# A minibinder on the helices and strands of a MecI-family regulator

The surface covered by the binder combined a helical patch with neighbouring strands and the loop between them. It belonged to a MecI-family transcriptional regulator from Actinomycetota, and it mixed nonpolar side chains with threonines and basic residues.

Target sequence: MAKRNKQLQGLLGPLETDVMEMVWRLGDATVRDVHEELRNRRDLAYTTIMTTMARLASKGLLERDTSGLAHRYRPTVSREVYAKSTVTSVVDWLVQSFPEPAMSYFVEKIDDSGDPDVLSALRASIDAQRSDEDD

Starting binder sequence: SAIEKFAAIEQDEALAEVLSGFSPKQVEKVFDIFEGMDEDELQEVYDLVEEAKANGYELSFSEFLEILAFALGPEDAEEVKEFLREAANQ

Here is the predicted structure of the unmutated complex.
């Protein structure tokens, strides 16, 4: 299985997101637990949930515990830690890939705060980065 | 090797039990697909079949094909997906 796209591993599809939210809420879960909780929202097959949970384990977001009769999945990180890591990864990727548009967007959003010291520091940081890249 | 792949399949009790419920034509198709899988892909199939057994879930043929398609990945699973469409029309 190719693993080259792991840089954006924190971006989950809608079903993966629903499954992770369910396992964080339950604390640990079997495929059956998650399937029973999600099936009422749409007609989801057991194997769809099973393969989604296997994919999340392959991504390192769940780990499988086979010590009991039924296999149980647990989150490897808390929801809070995952959210912070995901935001960090996406922002870092944006800044590396599209530095000027990303920084312009952030300056615009911070400008709404009305704190001129924060705005000045951010603009100085952007200007310093542009000079390094031009050199 | 193919010989080692088929020997490992026969030794996996959960997988053997699932295949015993399929028709000879279905089993023939499964082995055709297995021949195209590497060891990592086959190990994924073993793991998922054993997990279904541990959860007390009996896999249908179409569900088993979904496991095979997952293990192959999106680029290699197209023939299996076509067979799934045919099974769904029954």
């Amino acid at each position: 299985m190719a693993k080259r796209n792991k840089q954006l591993q924190g971006l989950l599809g809608p079903l993966e997101t629903d499954v992770m939210e369910m396992v964080w809420r339950l604390g640990d879960a079997t495929v059956r637990d998650v399937h029973e909780e999600l099936r009422n929202r749409r007609d989801l097959a057991y194997t769809t949930i099973m393969t989604t949970m296997a994919r999340l384990a392959s991504k390192g977001l769940l780990e499988r515990d086979t010590s009991g009769l039924a296999h149980r999945y647990r989150p490897t990180v808390s929801r809070e830690v995952y959210a912070k890591s995901t935001v960090t990864s996406v922002v870092d990727w944006l800044v590396q890939s599209f530095p000027e548009p990303a920084m312009s967007y952030f300056v615009e959003k911070i400008d709404d705060s009305g704190d001129p010291d924060v705005l000045s520091a951010l603009r100085a940081s952007i200007d310093a980065q542009r000079s390094d890249e031009d050199d | 090797s193919a010989i080692e792949k088929f020997a490992a399949i026969e030794q996996d009790e959960a997988l053997a039990e699932v295949l015993s419920g399929f028709s000879p034509k279905q089993v023939e198709k499964v082995f055709d697909i297995f021949e195209g899988m590497d060891e990592d892909e086959l190990q994924e199939v073993y793991d998922l079949v054993e997990e279904a057994k541990a959860n007390g879930y009996e896999l249908s043929f179409s569900e088993f094909l979904e496991i095979l398609a997952f293990a192959l990945g999106p680029e290699d699973a197209e023939e299996v997906k076509e067979f799934l469409r045919e099974a769904a029309n029954q």

The 90-residue binder approached mainly through helices 4 and 5. Helix 4 reached target Y46, M50, R64, H71 and Y73, while helix 5 lay along the target helix carrying T47, M50, T51, A54 and R55.

All structures and binding changes here came from a computer model's assessment of each variant, and none was measured. Each trial was built on, and compared with, the best design so far, called the parent.

## The target's strands and adjoining helix

Trial 1 made the replacement E51K in binder helix 4. The glutamate had formed a salt bridge with target R64, rested against H71 and Y73, and hydrogen-bonded to Y73. The short verdict was a prediction of much weaker binding, and the parent stayed. The variant could not be placed reliably on the target. Lysine probably both forfeited the hydrogen-bond acceptor and brought a positive charge up against the arginine.

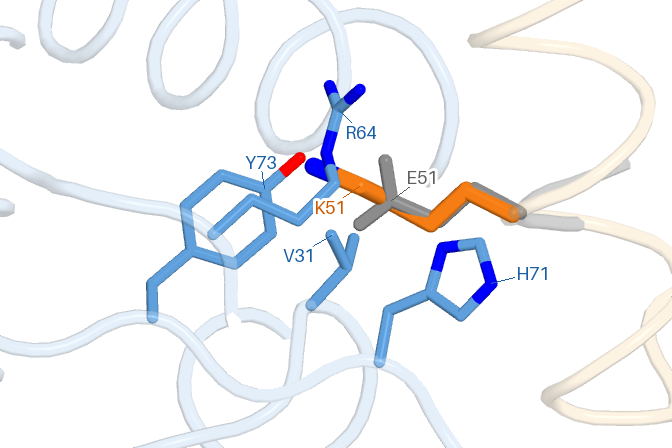
E51K laid onto the parent's pose, with the old side chain gray, the new one orange, and target V31, R64, H71 and Y73 blue. In every panel, a dashed line is a polar contact in that particular model; the discussion ignores those that don't recur across predictions.

Trial 2 tried E63Q in binder helix 5, where glutamate had leaned on target T47. The complex was predicted to be about as tight as before, so the parent remained. Glutamine kept that contact, suggesting that the charge mattered little. Elsewhere, binder A52 and N55 settled against target Y46, and binder A54 against target L69, without evident benefit.

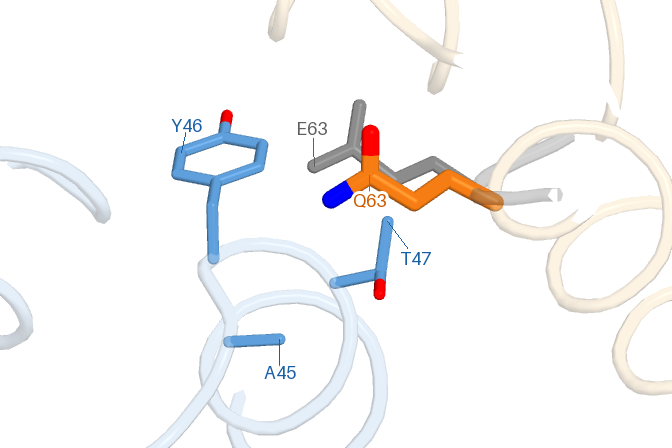
E63Q beside target A45, Y46 and T47.

Trial 3 introduced L48D at a helix 4 leucine that had packed against target M50. The variant appeared in the model to bind less strongly than the parent and was dropped. No dependable pose emerged. A carboxylate is costly to strip of water, and a methionine surface would probably have offered little in return.

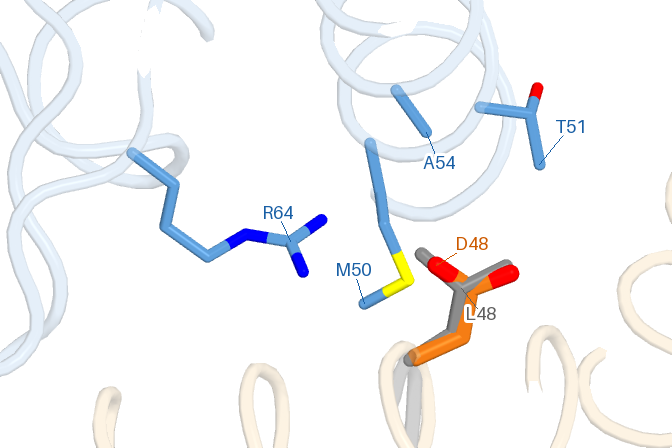
L48D laid onto the parent's pose, near target M50, T51, A54 and R64.

Trial 4 made the neighbouring replacement D47L, at an aspartate that had only grazed target R64. Relative to the parent, it strengthened the predicted association, and the variant became the new parent. Leucine lay against target H71. A nonpolar side chain covering the histidine ring was plausibly worth more than a marginal approach to the arginine.

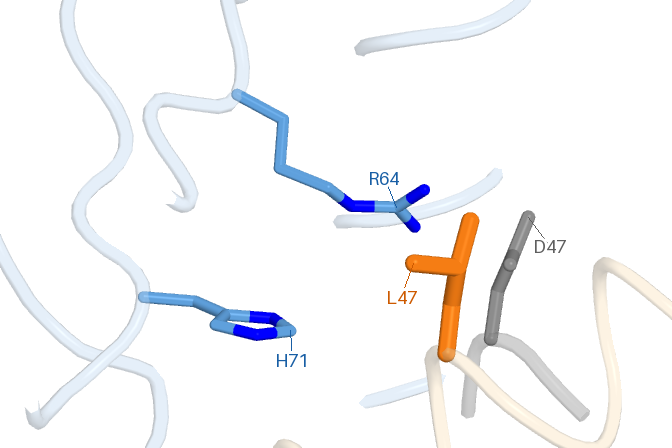
D47L with target R64 and H71.

## From target Y46 to the loop at L69

Trial 5 combined N55D, F70T and P74Y. Binder N55 had touched target R32 and hydrogen-bonded to Y46, F70 had covered target T51, A54 and R55, and P74 had made no lasting contact. The prediction, in brief, was better binding, and all three replacements were carried forward.

D55 hydrogen-bonded to target Y46, packed against it, and made a backbone hydrogen bond with R32. T70 retained only target T51, and Y74 just brushed R55. Elsewhere, binder L48 reached target A54, binder E51 reached M50, and binder A54 reached L69. The interface may have seated more closely, but no single replacement could be credited.

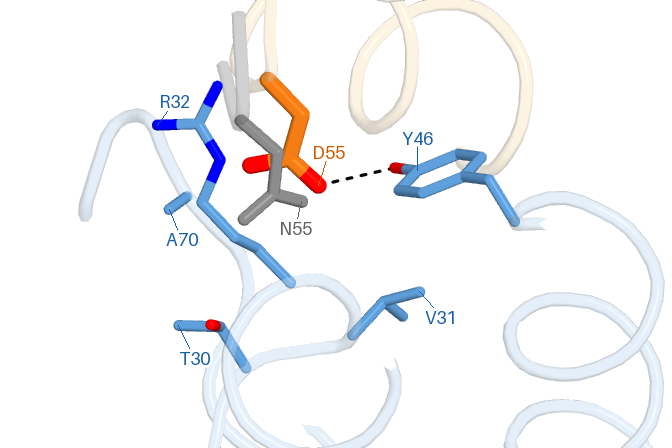
N55D among target T30, V31, R32, Y46 and A70.

Trial 6 tested D55S, at the aspartate now engaged with target R32 and Y46. The modelled complex was looser than the parent's, and aspartate was retained. Serine made the same kinds of contact with both residues, so the contacts did not explain the loss. Giving up a negative charge near R32 was one possible cause.

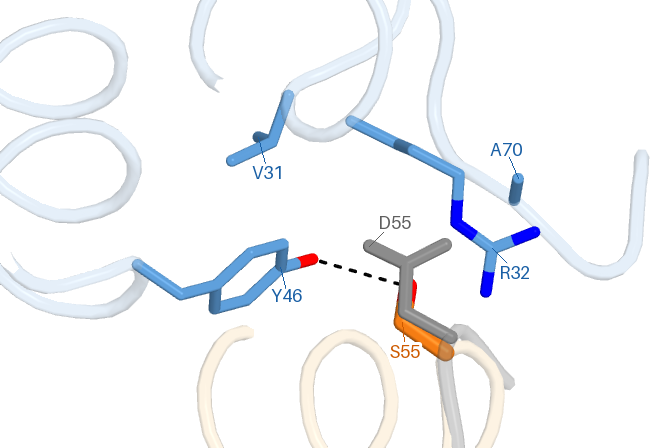
D55S with target V31, R32, Y46 and A70.

Trial 7 made the replacement L47F, where leucine had rested on target H71. The variant seemed, by prediction, to bind about as strongly as the parent, which stayed. Phenylalanine spread across target R64, T66 and H71. Binder E51 gained target V31 and binder D55 engaged R32 more closely, but E51 lost a hydrogen bond to H71 and binder A54 left L69. These gains and losses may have cancelled.

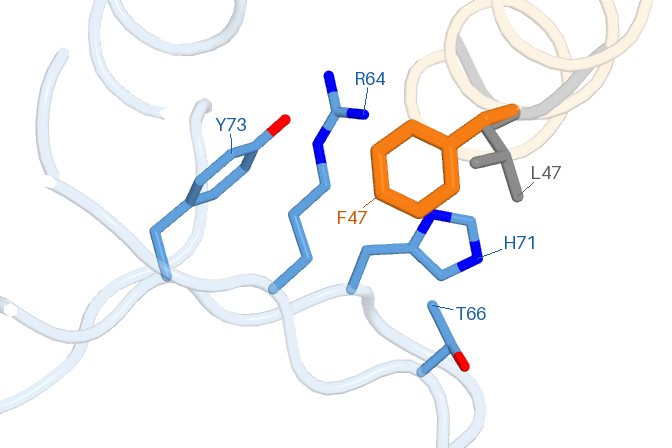
L47F beside target R64, T66, H71 and Y73.

Trial 8 introduced A54I near the end of binder helix 4, where alanine had touched target L69. This strengthened the computed association, and the variant became the parent. Isoleucine reached both L69 and A70, while binder E51 gained target V31 and lost its hydrogen bond to H71. The larger aliphatic side chain probably covered this nonpolar stretch of loop more fully.

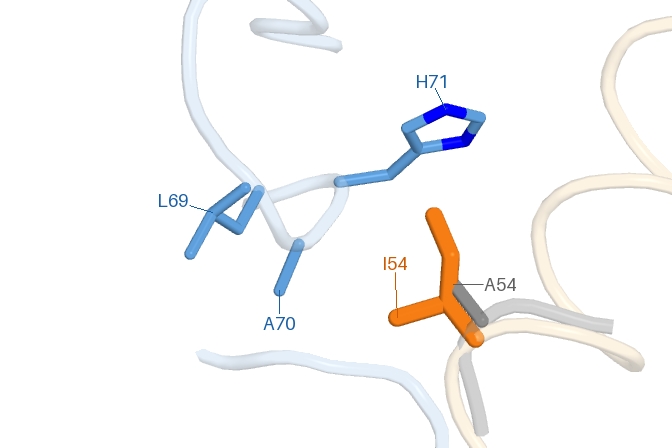
A54I against target L69, A70 and H71.

## Binder helix 3 and the flanks of helix 4

Trial 9 tried F34M in binder helix 3, at a residue with no persistent target contact. In short, no change in binding was predicted, and the parent stood. Methionine also stayed clear of the target, so this exchange of hydrophobic side chains presumably left the interface undisturbed.

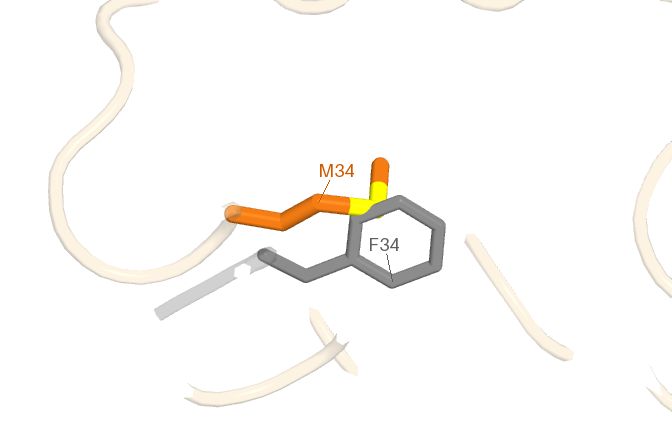
F34M, with no target residue near enough to be drawn.

Trial 10 combined E44Q, L47F and I54V. Binder E44 had formed a salt bridge with target R64, L47 had lain on H71, and I54 had covered L69 and A70. The complex was predicted to be far looser than the parent's, and the set was discarded.

Q44 only skimmed target A54, S58 and R64, and F47 only skimmed R64 and H71. V54 held A70 but lost L69, while binder E51 regained its hydrogen bond to H71. Because L47F alone had been neutral in an earlier parent, the missing salt bridge and reduced loop coverage were the likelier causes, though neither was isolated.

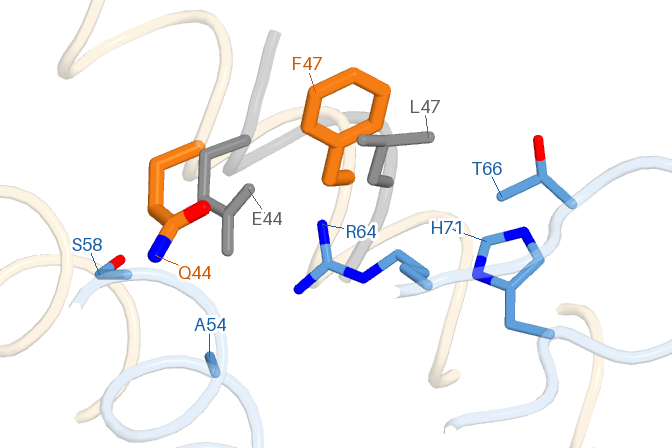
L47F and E44Q near target A54, S58, R64, T66 and H71.

Trial 11 made the replacement Y57E in the binder loop after helix 4, where tyrosine had packed against target Y46. The variant was expected to bind less strongly than the parent and was not kept. Glutamate still touched Y46, but binder E51 lost target M50 and binder E75 lost R55. An aromatic partner for Y46 may have helped steady the wider interface.

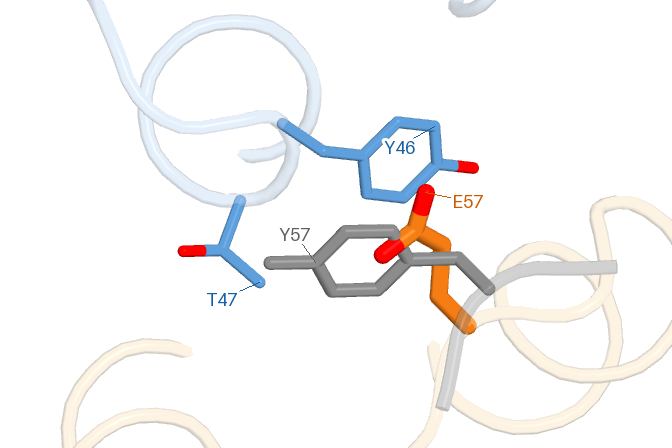
Y57E next to target Y46 and T47.

Trial 12 tested I54F, at the isoleucine lying on target L69 and A70. Relative to the parent, it weakened the predicted association, so isoleucine stayed. Phenylalanine touched both residues, and binder E51 added a hydrogen bond to H71, so no lost contact accounted for the result. With alanine also less favored, the site seemed to prefer an intermediate size or a branched shape over a flat ring.

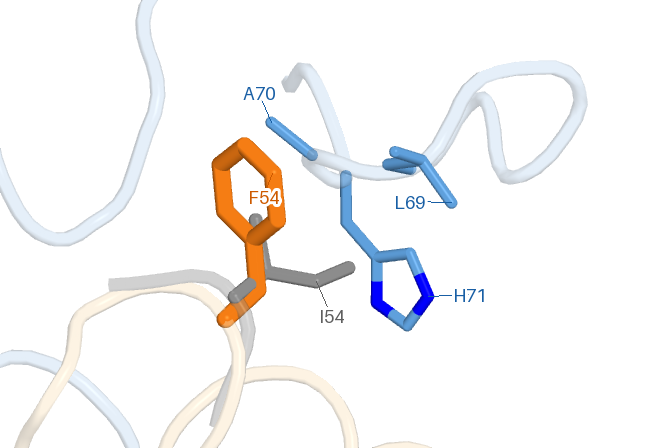
I54F against target L69, A70 and H71.

## Helix 5 and target T47

Trial 13 introduced F64L in binder helix 5, where phenylalanine had not steadily touched the target. The forecast was simply unchanged binding, and the parent remained. Leucine made no lasting contact either, and apparently served about as well within the binder.

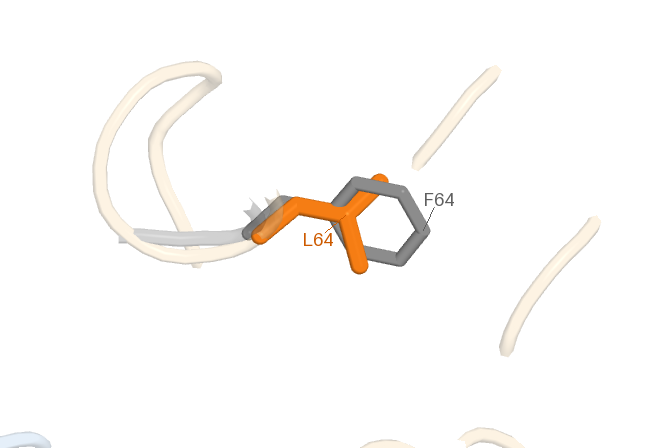
F64L, with no target residue within drawing range.

Trial 14 tried E66L, at a binder glutamate that had hydrogen-bonded to target T47. The modelled complex was about as tight as the parent's, and the replacement was not adopted. Leucine packed against target T47 and T51. Threonine offers both a hydroxyl and a methyl group, so nonpolar contact may have compensated for the hydrogen bond.

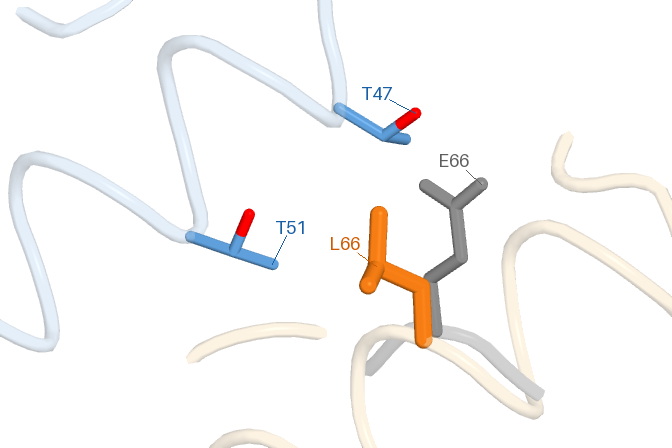
E66L with target T47 and T51.

Trial 15 combined L47F, I54A and E66L. In the parent, these binder positions had respectively touched target H71, covered L69 and A70, and hydrogen-bonded to T47. The variant appeared in the model to bind less strongly, leaving the parent in place.

F47 reached target R64, T66 and H71, and L66 reached T47 and T51, but binder A54 touched only A70. The other two replacements had each been neutral alone, and I54A undid the change from trial 8. That made poorer loop coverage the most plausible explanation.

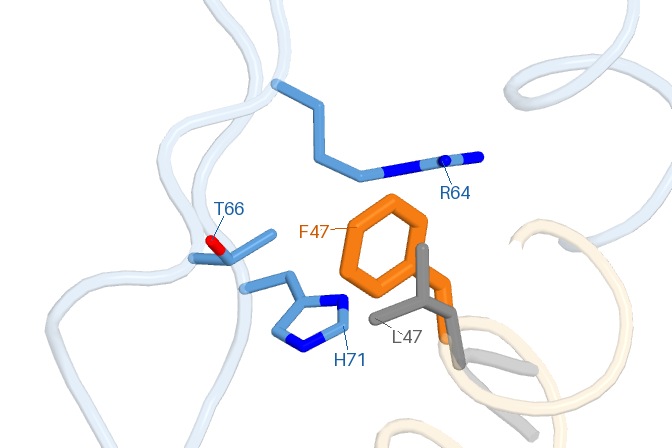
L47F, from the combined variant, beside target R64, T66 and H71.

## Acidic side chains across the interface

Trial 16 combined E51Y, E63D and E75F. Binder E51 had touched target V31, M50, H71 and Y73 and hydrogen-bonded to Y73. Binder E63 had rested on T47, and E75 on R55. Together the replacements greatly weakened the predicted association and were rejected.

Y51 touched target M50, A70 and H71 but lost V31 and Y73. D63 kept T47, and F75 reached R55 and K59. Binder I54 also lost target A70, and E66 lost its hydrogen bond to T47. Disruption at position 51 would agree with trial 1, although this combination could not establish it.

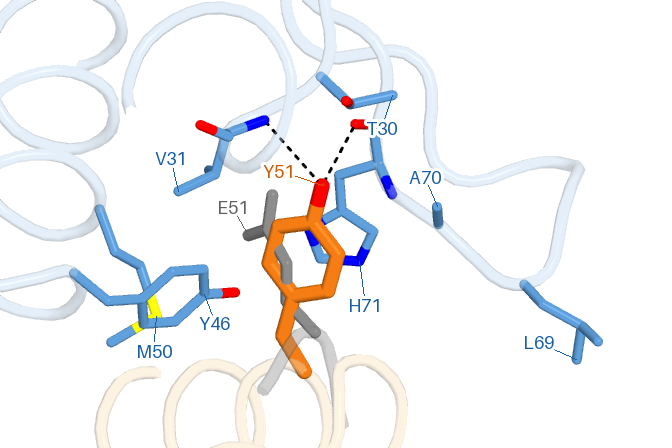
E51Y among target V31, Y46, M50, A70 and H71.

Trial 17 made the replacement D55E, where aspartate had packed against and hydrogen-bonded to target Y46. The prediction came down to worse binding, and the parent was kept. Glutamate gained a salt bridge, packing and a backbone hydrogen bond with target R32. It still touched Y46 but no longer hydrogen-bonded to it. Since serine had kept that bond and also fared worse, aspartate's combination of short reach and charge seemed to matter.

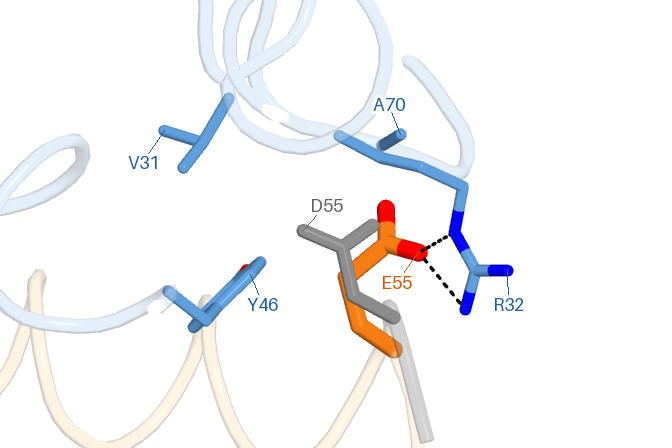
D55E with target V31, R32, Y46 and A70.

## What the predictions favored on this surface

The best design came from trial 8 and carried D47L, A54I, N55D, F70T and P74Y. Its interface was modelled confidently, and it was predicted to bind far better than the starting design.

Final binder sequence: SAIEKFAAIEQDEALAEVLSGFSPKQVEKVFDIFEGMDEDELQEVYLLVEEAKIDGYELSFSEFLEILATALGYEDAEEVKEFLREAANQ

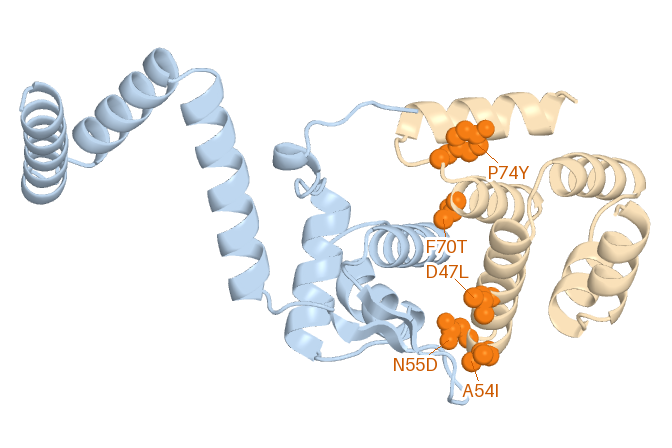
The final complex, with the target pale blue, the binder pale orange, and side chains differing from the start as orange spheres.

The predictions favored an interface carried largely by binder helix 4. Glutamate at 51 hydrogen-bonded to target Y73, and glutamate at 44 paired with R64, although the latter was never tested alone. Nonpolar side chains suited the positions around them: leucine or phenylalanine at 47 over target H71, leucine at 48 against M50, and isoleucine at 54 on L69 and A70. Target Y46 was best served by aspartate at 55 and tyrosine at 57.

Helix 5 looked more permissive, accepting glutamine at 63 or leucine at 66 beside target T47. The predictions argued against a positive charge at 51, an acid at 47, 48 or 57, alanine or phenylalanine at 54, and serine or glutamate at 55. They favored side chains matched in size and polarity to each patch, even where an alternative touched more of the target.